The target is an SRPBCC domain-containing protein from Roseibium sp.

Target sequence: MTLEKSVSIAVTSNAVFNALTSPQEIVKHFPFEAVTSDCREDGEITFQGAVNGVPFTDYGRITRFEPGKAFAYRYWSTNHGTERRPENELEVRYEIVAGQDQTHLKVVQDRISSPDYFDMMNTAWDHLLGALKQNLESRS

Starting nanobody, numbered sequentially along the chain: EVQLVESGGGLVQTGDSLRLSCAASGSISNFLIMAWFRQAPGKQRELVARVLNDGDIAYADFAKVRFTISRDTAKQTVYLQMSSLRPEDTAVYYCAVFLGFSLYWGQGTQVTVSS

Computed backbone of the complex, before any changes:
Amino acid sequence: MTLEKSVSIAVTSNAVFNALTSPQEIVKHFPFEAVTSDCREDGEITFQGAVNGVPFTDYGRITRFEPGKAFAYRYWSTNHGTERRPENELEVRYEIVAGQDQTHLKVVQDRISSPDYFDMMNTAWDHLLGALKQNLESRS
Amino acid sequence: EVQLVESGGGLVQTGDSLRLSCAASGSISNFLIMAWFRQAPGKQRELVARVLNDGDIAYADFAKVRFTISRDTAKQTVYLQMSSLRPEDTAVYYCAVFLGFSLYWGQGTQVTVSS
Repeated sequence: MTLEKSVSIAVTSNAVFNALTSPQEIVKHFPFEAVTSDCREDGEITFQGAVNGVPFTDYGRITRFEPGKAFAYRYWSTNHGTERRPENELEVRYEIVAGQDQTHLKVVQDRISSPDYFDMMNTAWDHLLGALKQNLESRS
Repeated sequence: EVQLVESGGGLVQTGDSLRLSCAASGSISNFLIMAWFRQAPGKQRELVARVLNDGDIAYADFAKVRFTISRDTAKQTVYLQMSSLRPEDTAVYYCAVFLGFSLYWGQGTQVTVSS
């Protein structure tokens, strides 16, 4: 299953790209405590958090890293209940298009095998993209 | 690792009410979505209700009238109040949350409604 969402944000395409790719920015807009990233195609990216002091990690490999244009990764989580193998990975792809007064962001989440996960993530992306838009547009 | 513990299930009669609880390890304000699902014998698991961290709520059609989802951030708990229970509500009820783009499940609590 493939999920696709779009939002328009009244900031530059480089600002959107930085918000999605910089470890310091990601933690401001997404529910993670720490992010590490090689910030390059074929590099590693990890997303870390904790619930009640118990840590979790999402392990990713960056598949596209095109400043101001595109960012994509495949990932697997310690909490998926699967072995870390290519067939058990999910994929997130961002496409960024600069407009005259705003930037258009499209997110595609691919390789979703669970209808329950799809339904939950469909709702989650609407919320996350709305929050990202609000956060970026409120900066002076 | 996220830990979710459901409680409040049991054997009840048609027309009874039952309140399910889901205690989360950590602050439930950190979860983007908290939800209840159910799975009856031989059926696919289905959404019952969900609540977002901003308070937005949705119900499955079968639940809209008879069930209420709520949360208590002081107790780090989400609830499902079920009323006018019917035999077709018999299922294992699961708590689920979204954190860090991952879906986490509780172990489930059995609800059995006898005629």

All structures and mutation effects here are inferred from computational predictions rather than measured.

Round 1 mutates the binder's tyrosine 104 to aspartate. This CDR3 tyrosine lies against the target's Asn79 and hydrogen-bonds to it. The mutation is predicted to be unfavorable for binding, so the starting design remains the parent. Asp104 only grazes the target's Val51, and the short acid probably cannot replace the ring's reach and surface.

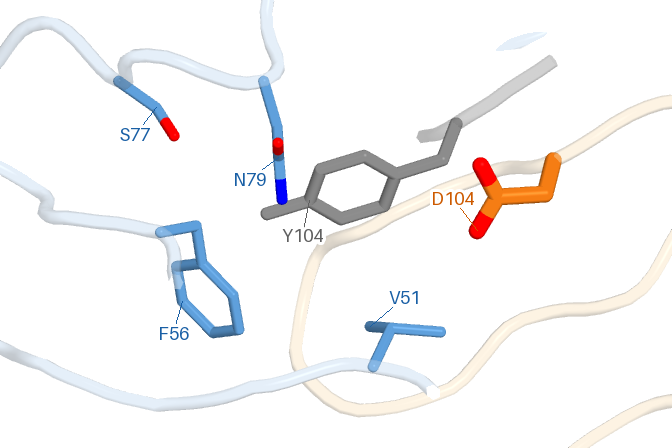
Tyrosine 104 to aspartate, with the old side chain gray, the new one orange and the target's Val51, Phe56, Ser77 and Asn79 blue. Each close-up shows one of several predicted models, with close polar atoms joined by dashes; the text goes by what most predictions agree on, which may be fewer bonds.

Round 2 changes phenylalanine 101 to arginine in CDR3, where the ring contacts the target's Phe30, Met121 and Trp125. Benchmarked against the parent, the variant ranks higher for predicted binding and replaces it. The pose shifts, and Arg101 forms a salt bridge with the target's Asp58, hydrogen-bonds to Tyr73 and rests against Tyr73, Tyr75 and Trp125. Arginine likely suits this site by reaching an acid among aromatic rings.

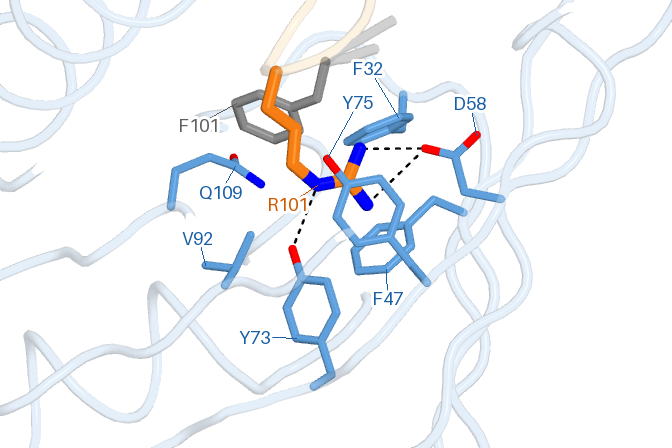
Phenylalanine 101 to arginine, with target residues including Asp58, Tyr73 and Tyr75.

Round 3 takes glycine 100 to tyrosine. This CDR3 glycine only brushes the target's Pro31, Ala124 and Leu128. So mutated, the binder is expected to bind about as strongly, and the parent stays. Tyr100 nestles against the target's Phe30, Pro31, Phe32, Trp125 and Leu128 and hydrogen-bonds to Tyr73 and Tyr94. Its neighbor Arg101 loses contact with the target's Trp125, which may offset these additions.

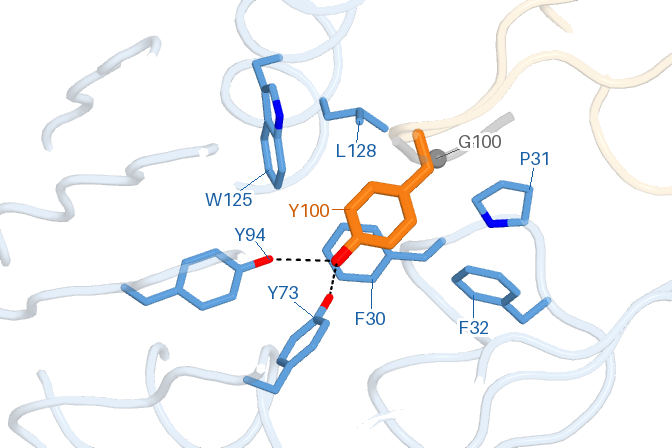
Glycine 100 to tyrosine, with target residues including Phe30, Pro31, Phe32 and Trp125.

Round 4 mutates serine 102 to glycine, at a CDR3 position in faint contact with the target's Asp58, Tyr75, His80 and Tyr117. Judged against the parent, the variant's modelled hold is far looser, and it is dropped. No reliable pose emerges. Such light contacts do not explain the loss, though glycine may make the loop too flexible.

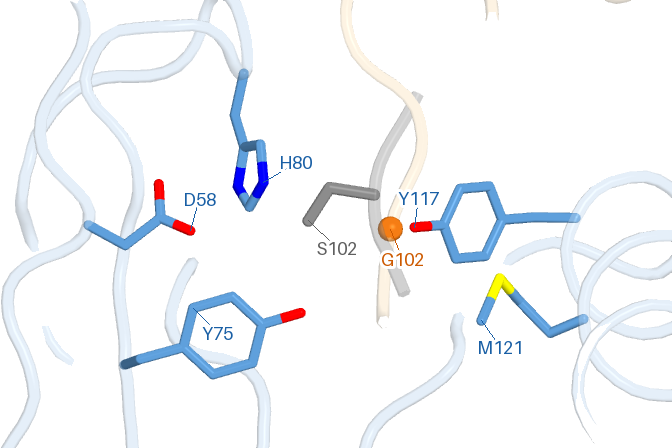
Serine 102 to glycine, with the target's Asp58, Tyr75, His80, Tyr117 and Met121.

Round 5 combines leucine 32 to methionine, arginine 50 to leucine and leucine 103 to lysine. In the parent, CDR1's Leu32 touches the target's Thr123, Ala124 and His127, CDR2's Arg50 pairs with Asp119, and CDR3's Leu103 lies on Tyr117 and Met120. With these mutations, the binder is predicted to bind much less tightly, and the parent stands. The complex cannot be modelled confidently. Losing a salt bridge or putting a charge on a hydrophobic patch could each hurt, but the effects are inseparable.

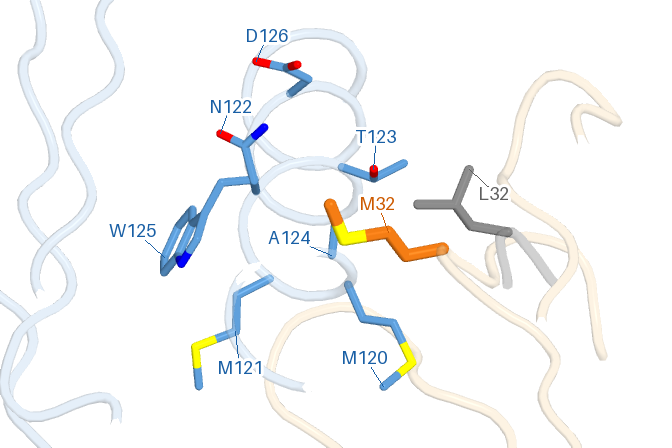
Leucine 32 to methionine, with the variant laid onto the parent's pose beside target residues including Thr123 and Ala124.

Round 6 changes leucine 32 to valine, again at the contact with the target's Thr123, Ala124 and His127. The mutation is computed to be roughly neutral for binding and is not kept. Val32 retains only His127, suggesting that leucine's extra reach contributes little.

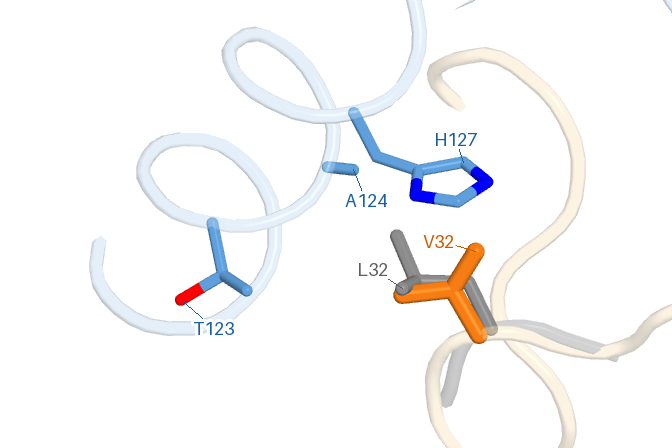
Leucine 32 to valine, with the target's Thr123, Ala124 and His127.

Round 7 mutates tyrosine 104 to glutamate. In this parent the ring sits against the target's Val51, Phe56 and Asn79. The variant ranks far below the parent for predicted binding and is set aside. Its placement on the target is uncertain. As with aspartate, an acid seems a poor substitute for a ring on this partly hydrophobic surface.

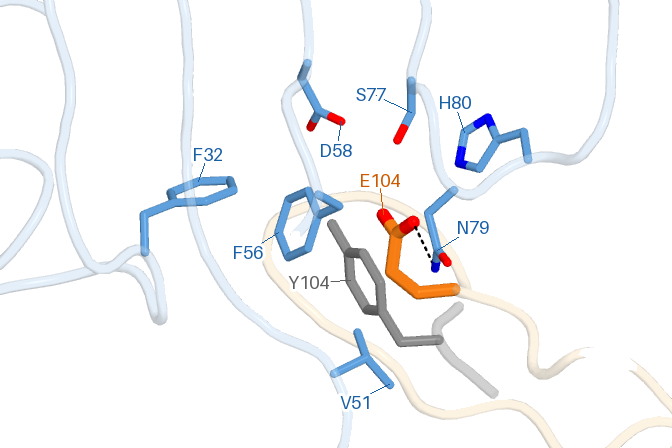
Tyrosine 104 to glutamate, with target residues including Val51, Phe56 and Asn79.

Round 8 combines asparagine 30 to aspartate, leucine 99 to histidine and glycine 100 to tyrosine. CDR1's Asn30 has no steady contact, CDR3's Leu99 touches the target's Pro31, and Gly100 skims Pro31, Ala124 and Leu128. This binder is expected to bind more strongly and becomes the parent. Asp30 still makes no steady contact, while His99 meets the target's Pro31 and Val51, and Tyr100 fits against Phe30, Pro31, Phe32, Met121 and Leu128. The pose shifts, and the binder's Ser25 and Ser27 gain backbone hydrogen bonds to the target's Asn52. Tyr100 alone was neutral, so the gain probably depends on one or both companions.

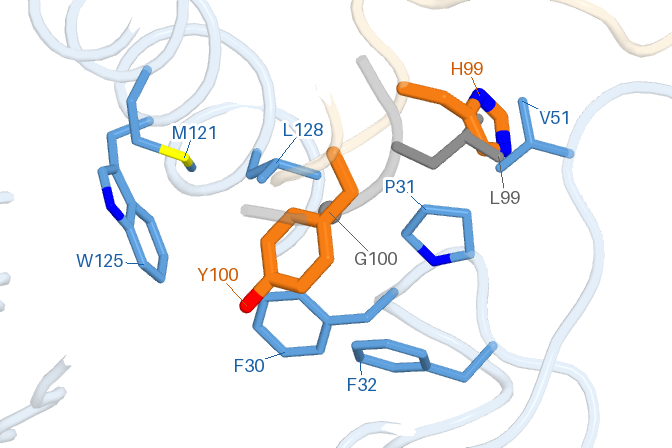
Glycine 100 to tyrosine and leucine 99 to histidine, with target residues including Phe30, Pro31, Phe32 and Val51.

Round 9 takes tyrosine 100 to leucine, replacing the ring that contacts the target's Phe30, Pro31, Phe32, Met121 and Leu128. The variant's modelled hold is looser than the parent's, so tyrosine stays. Leu100 keeps only Pro31 and Phe32, and the binder's Ser25 and Ser29 lose hydrogen bonds to the target's Asn52. In this parent, the larger ring likely fills the site better.

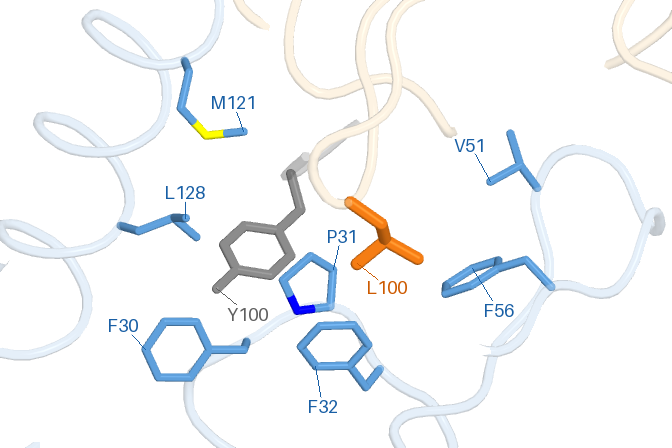
Tyrosine 100 to leucine, with target residues including Phe30, Pro31, Phe32 and Leu128.

Round 10 combines serine 29 to asparagine, leucine 52 to glutamate and tyrosine 100 to leucine. CDR1's Ser29 hydrogen-bonds to the target's Asn52, CDR2's Leu52 touches Thr123 and His127, and Tyr100 occupies the site around Phe30. The mutated binder is predicted to bind much less tightly and is discarded. Asn29 loses steady contact, Glu52 hydrogen-bonds to the target's Thr123 but leaves His127, and Leu100 no longer reaches Met121. The drop exceeds that for Leu100 alone, so one or both other mutations probably add to it.

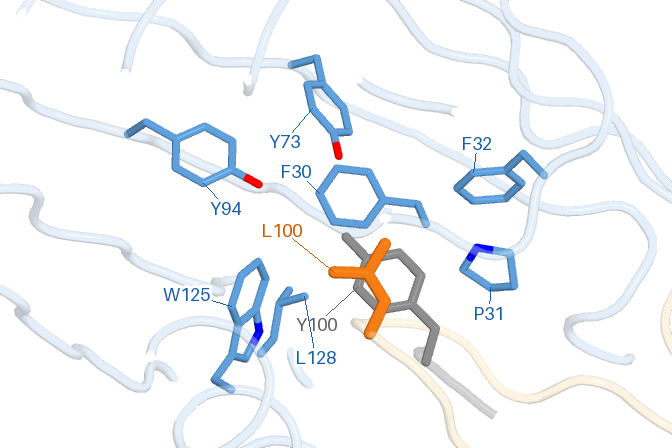
Tyrosine 100 to leucine in the combined variant, with the target's Phe30, Pro31, Phe32 and Leu128 among those drawn.

Round 11 combines arginine 50 to glycine, asparagine 53 to aspartate and serine 102 to glutamate. Arg50 now rests on the target's Thr123, CDR2's Asn53 grazes His127, and Ser102 hydrogen-bonds to Asn79. The set is predicted to be very unfavorable for binding, leaving the parent unchanged. Gly50 and Asp53 make no steady contact. Glu102 hydrogen-bonds to the target's Ser77 and Asn79 but sits near Asp58. Repulsion between these acids is plausible, though no mutation is isolated.

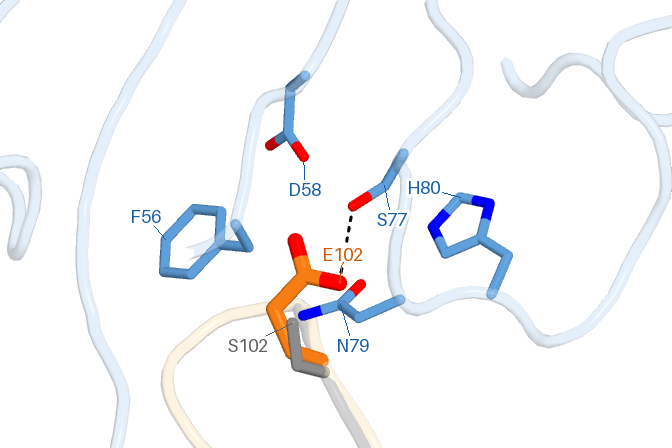
Serine 102 to glutamate, with target residues including Asp58, Ser77 and Asn79.

Round 12 changes phenylalanine 98 to leucine in CDR3, where the ring lies on the target's helical Tyr117, Met120, Met121 and Ala124. Benchmarked against the parent, the variant ranks far higher for predicted binding and takes its place. Leu98 keeps the methionines, and the binder's Ala35 gains contact with the target's Met120. A smaller side chain may let the helix settle closer, but the contacts alone do not explain so large a gain.

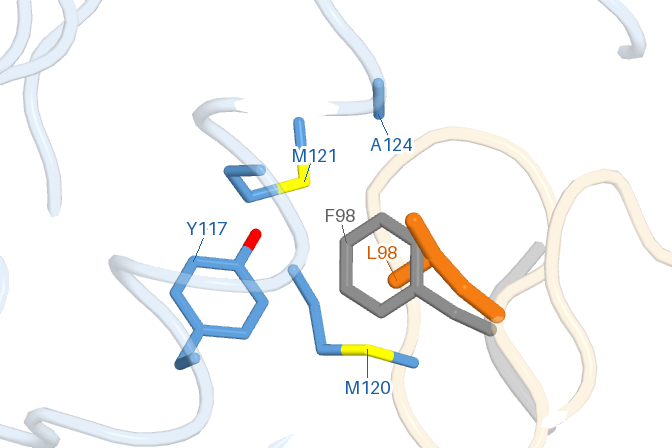
Phenylalanine 98 to leucine, with the target's Tyr117, Met120, Met121 and Ala124.

Round 13 mutates histidine 99 to methionine. The histidine touches the target's Pro31 and Val51. With this change the binder is expected to bind far less strongly, so histidine stays. Met99 keeps Val51 but loses Pro31. A flat, rigid ring may span these residues better than a flexible chain.

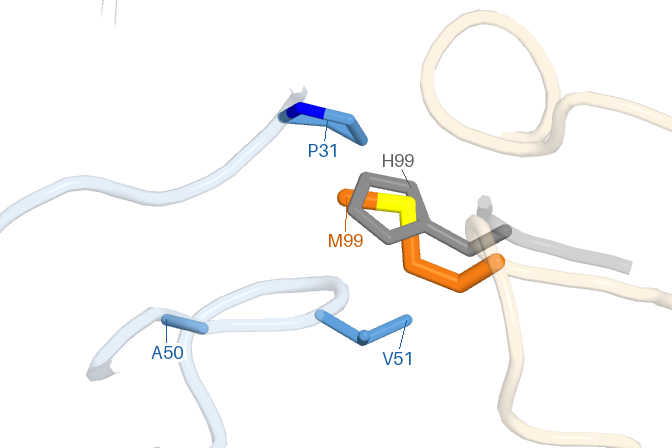
Histidine 99 to methionine, with the target's Pro31, Ala50 and Val51.

Round 14 takes leucine 32 to tyrosine, at a position now touching the target's Ala124 and His127. The variant's modelled hold is looser, and the parent is retained. Tyr32 reaches the target's Pro31, His127 and Leu128, but the binder's Val2 loses the target's Val54 and its Tyr104 stops packing against Asn79. Since valine was tolerated, the ring's bulk may be nudging the binder out of position.

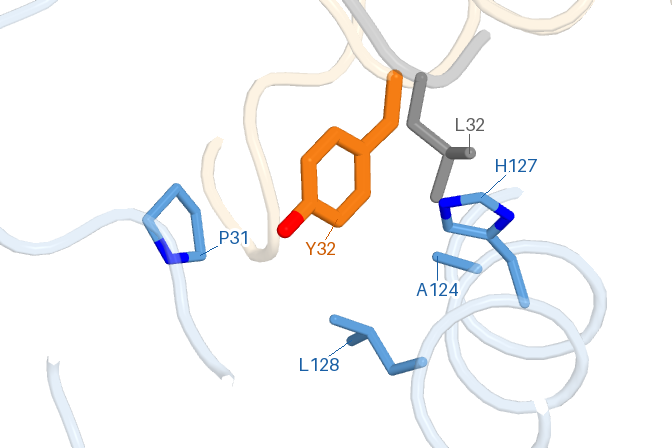
Leucine 32 to tyrosine, with the target's Pro31, Ala124, His127 and Leu128.

Round 15 returns arginine 101 to phenylalanine. The arginine pairs with the target's Asp58, hydrogen-bonds to Tyr73 and lies against Tyr75 and Met121. With phenylalanine, the binder is predicted to bind less tightly, so arginine stays. Phe101 contacts the target's Phe32, Met121, Trp125 and Leu128, while the binder's Tyr100 loses the target's Phe30 and Trp125. The ring gives up the salt bridge and seems to compete with its neighbor.

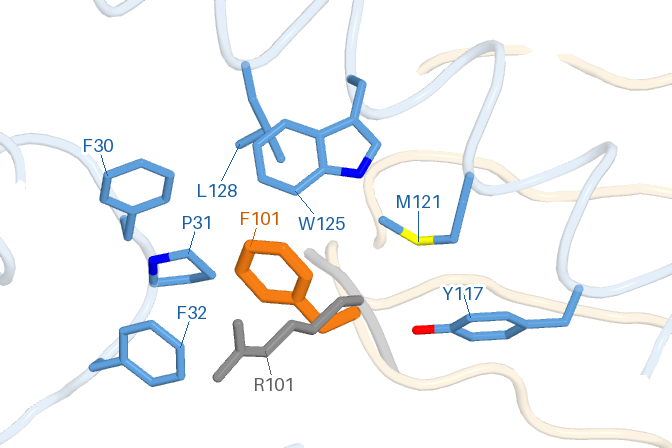
Arginine 101 to phenylalanine, with target residues including Phe32, Met121, Trp125 and Leu128.

The best design comes from round 12 and carries Asp30, Leu98, His99, Tyr100 and Arg101. Its interface is confidently modelled, and its predicted binding ranks far above the start.

Final sequence: EVQLVESGGGLVQTGDSLRLSCAASGSISDFLIMAWFRQAPGKQRELVARVLNDGDIAYADFAKVRFTISRDTAKQTVYLQMSSLRPEDTAVYYCAVLHYRSLYWGQGTQVTVSS

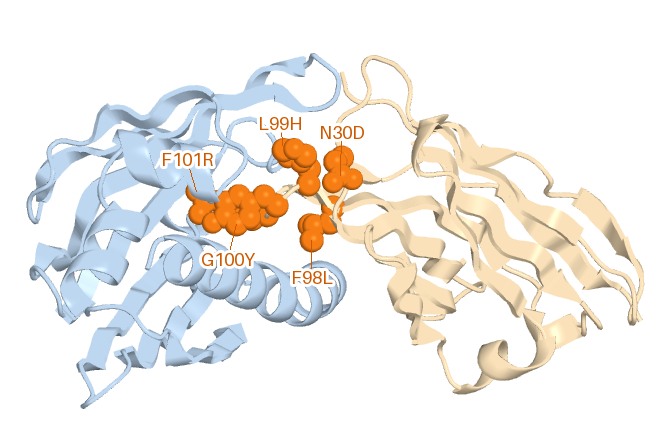
The final complex, with the target pale blue, the binder pale orange and side chains that differ from the start as orange spheres.

Against this target, the predictions favor an interface carried by CDR3. They favor leucine over phenylalanine at binder position 98, against the target's Met120 and Met121, and histidine over methionine at 99, between Pro31 and Val51. With His99 and Asp30 present, position 100 prefers tyrosine to leucine for the hydrophobic site around the target's Phe30 and Phe32. Position 101 prefers arginine, which reaches the target's Asp58 and Tyr73, and Ser102 and Tyr104 are worth keeping beside its Asn79. In CDR1, leucine or valine suits position 32, and the best model has the binder's Ser25, Ser27 and Ser29 hydrogen-bonding to the target's Asn52.

The predictions disfavor acids at binder position 104, glycine at 102 and tyrosine at 32. Glutamate at 102 and lysine at 103 are also suspect, though each was tried only alongside other mutations.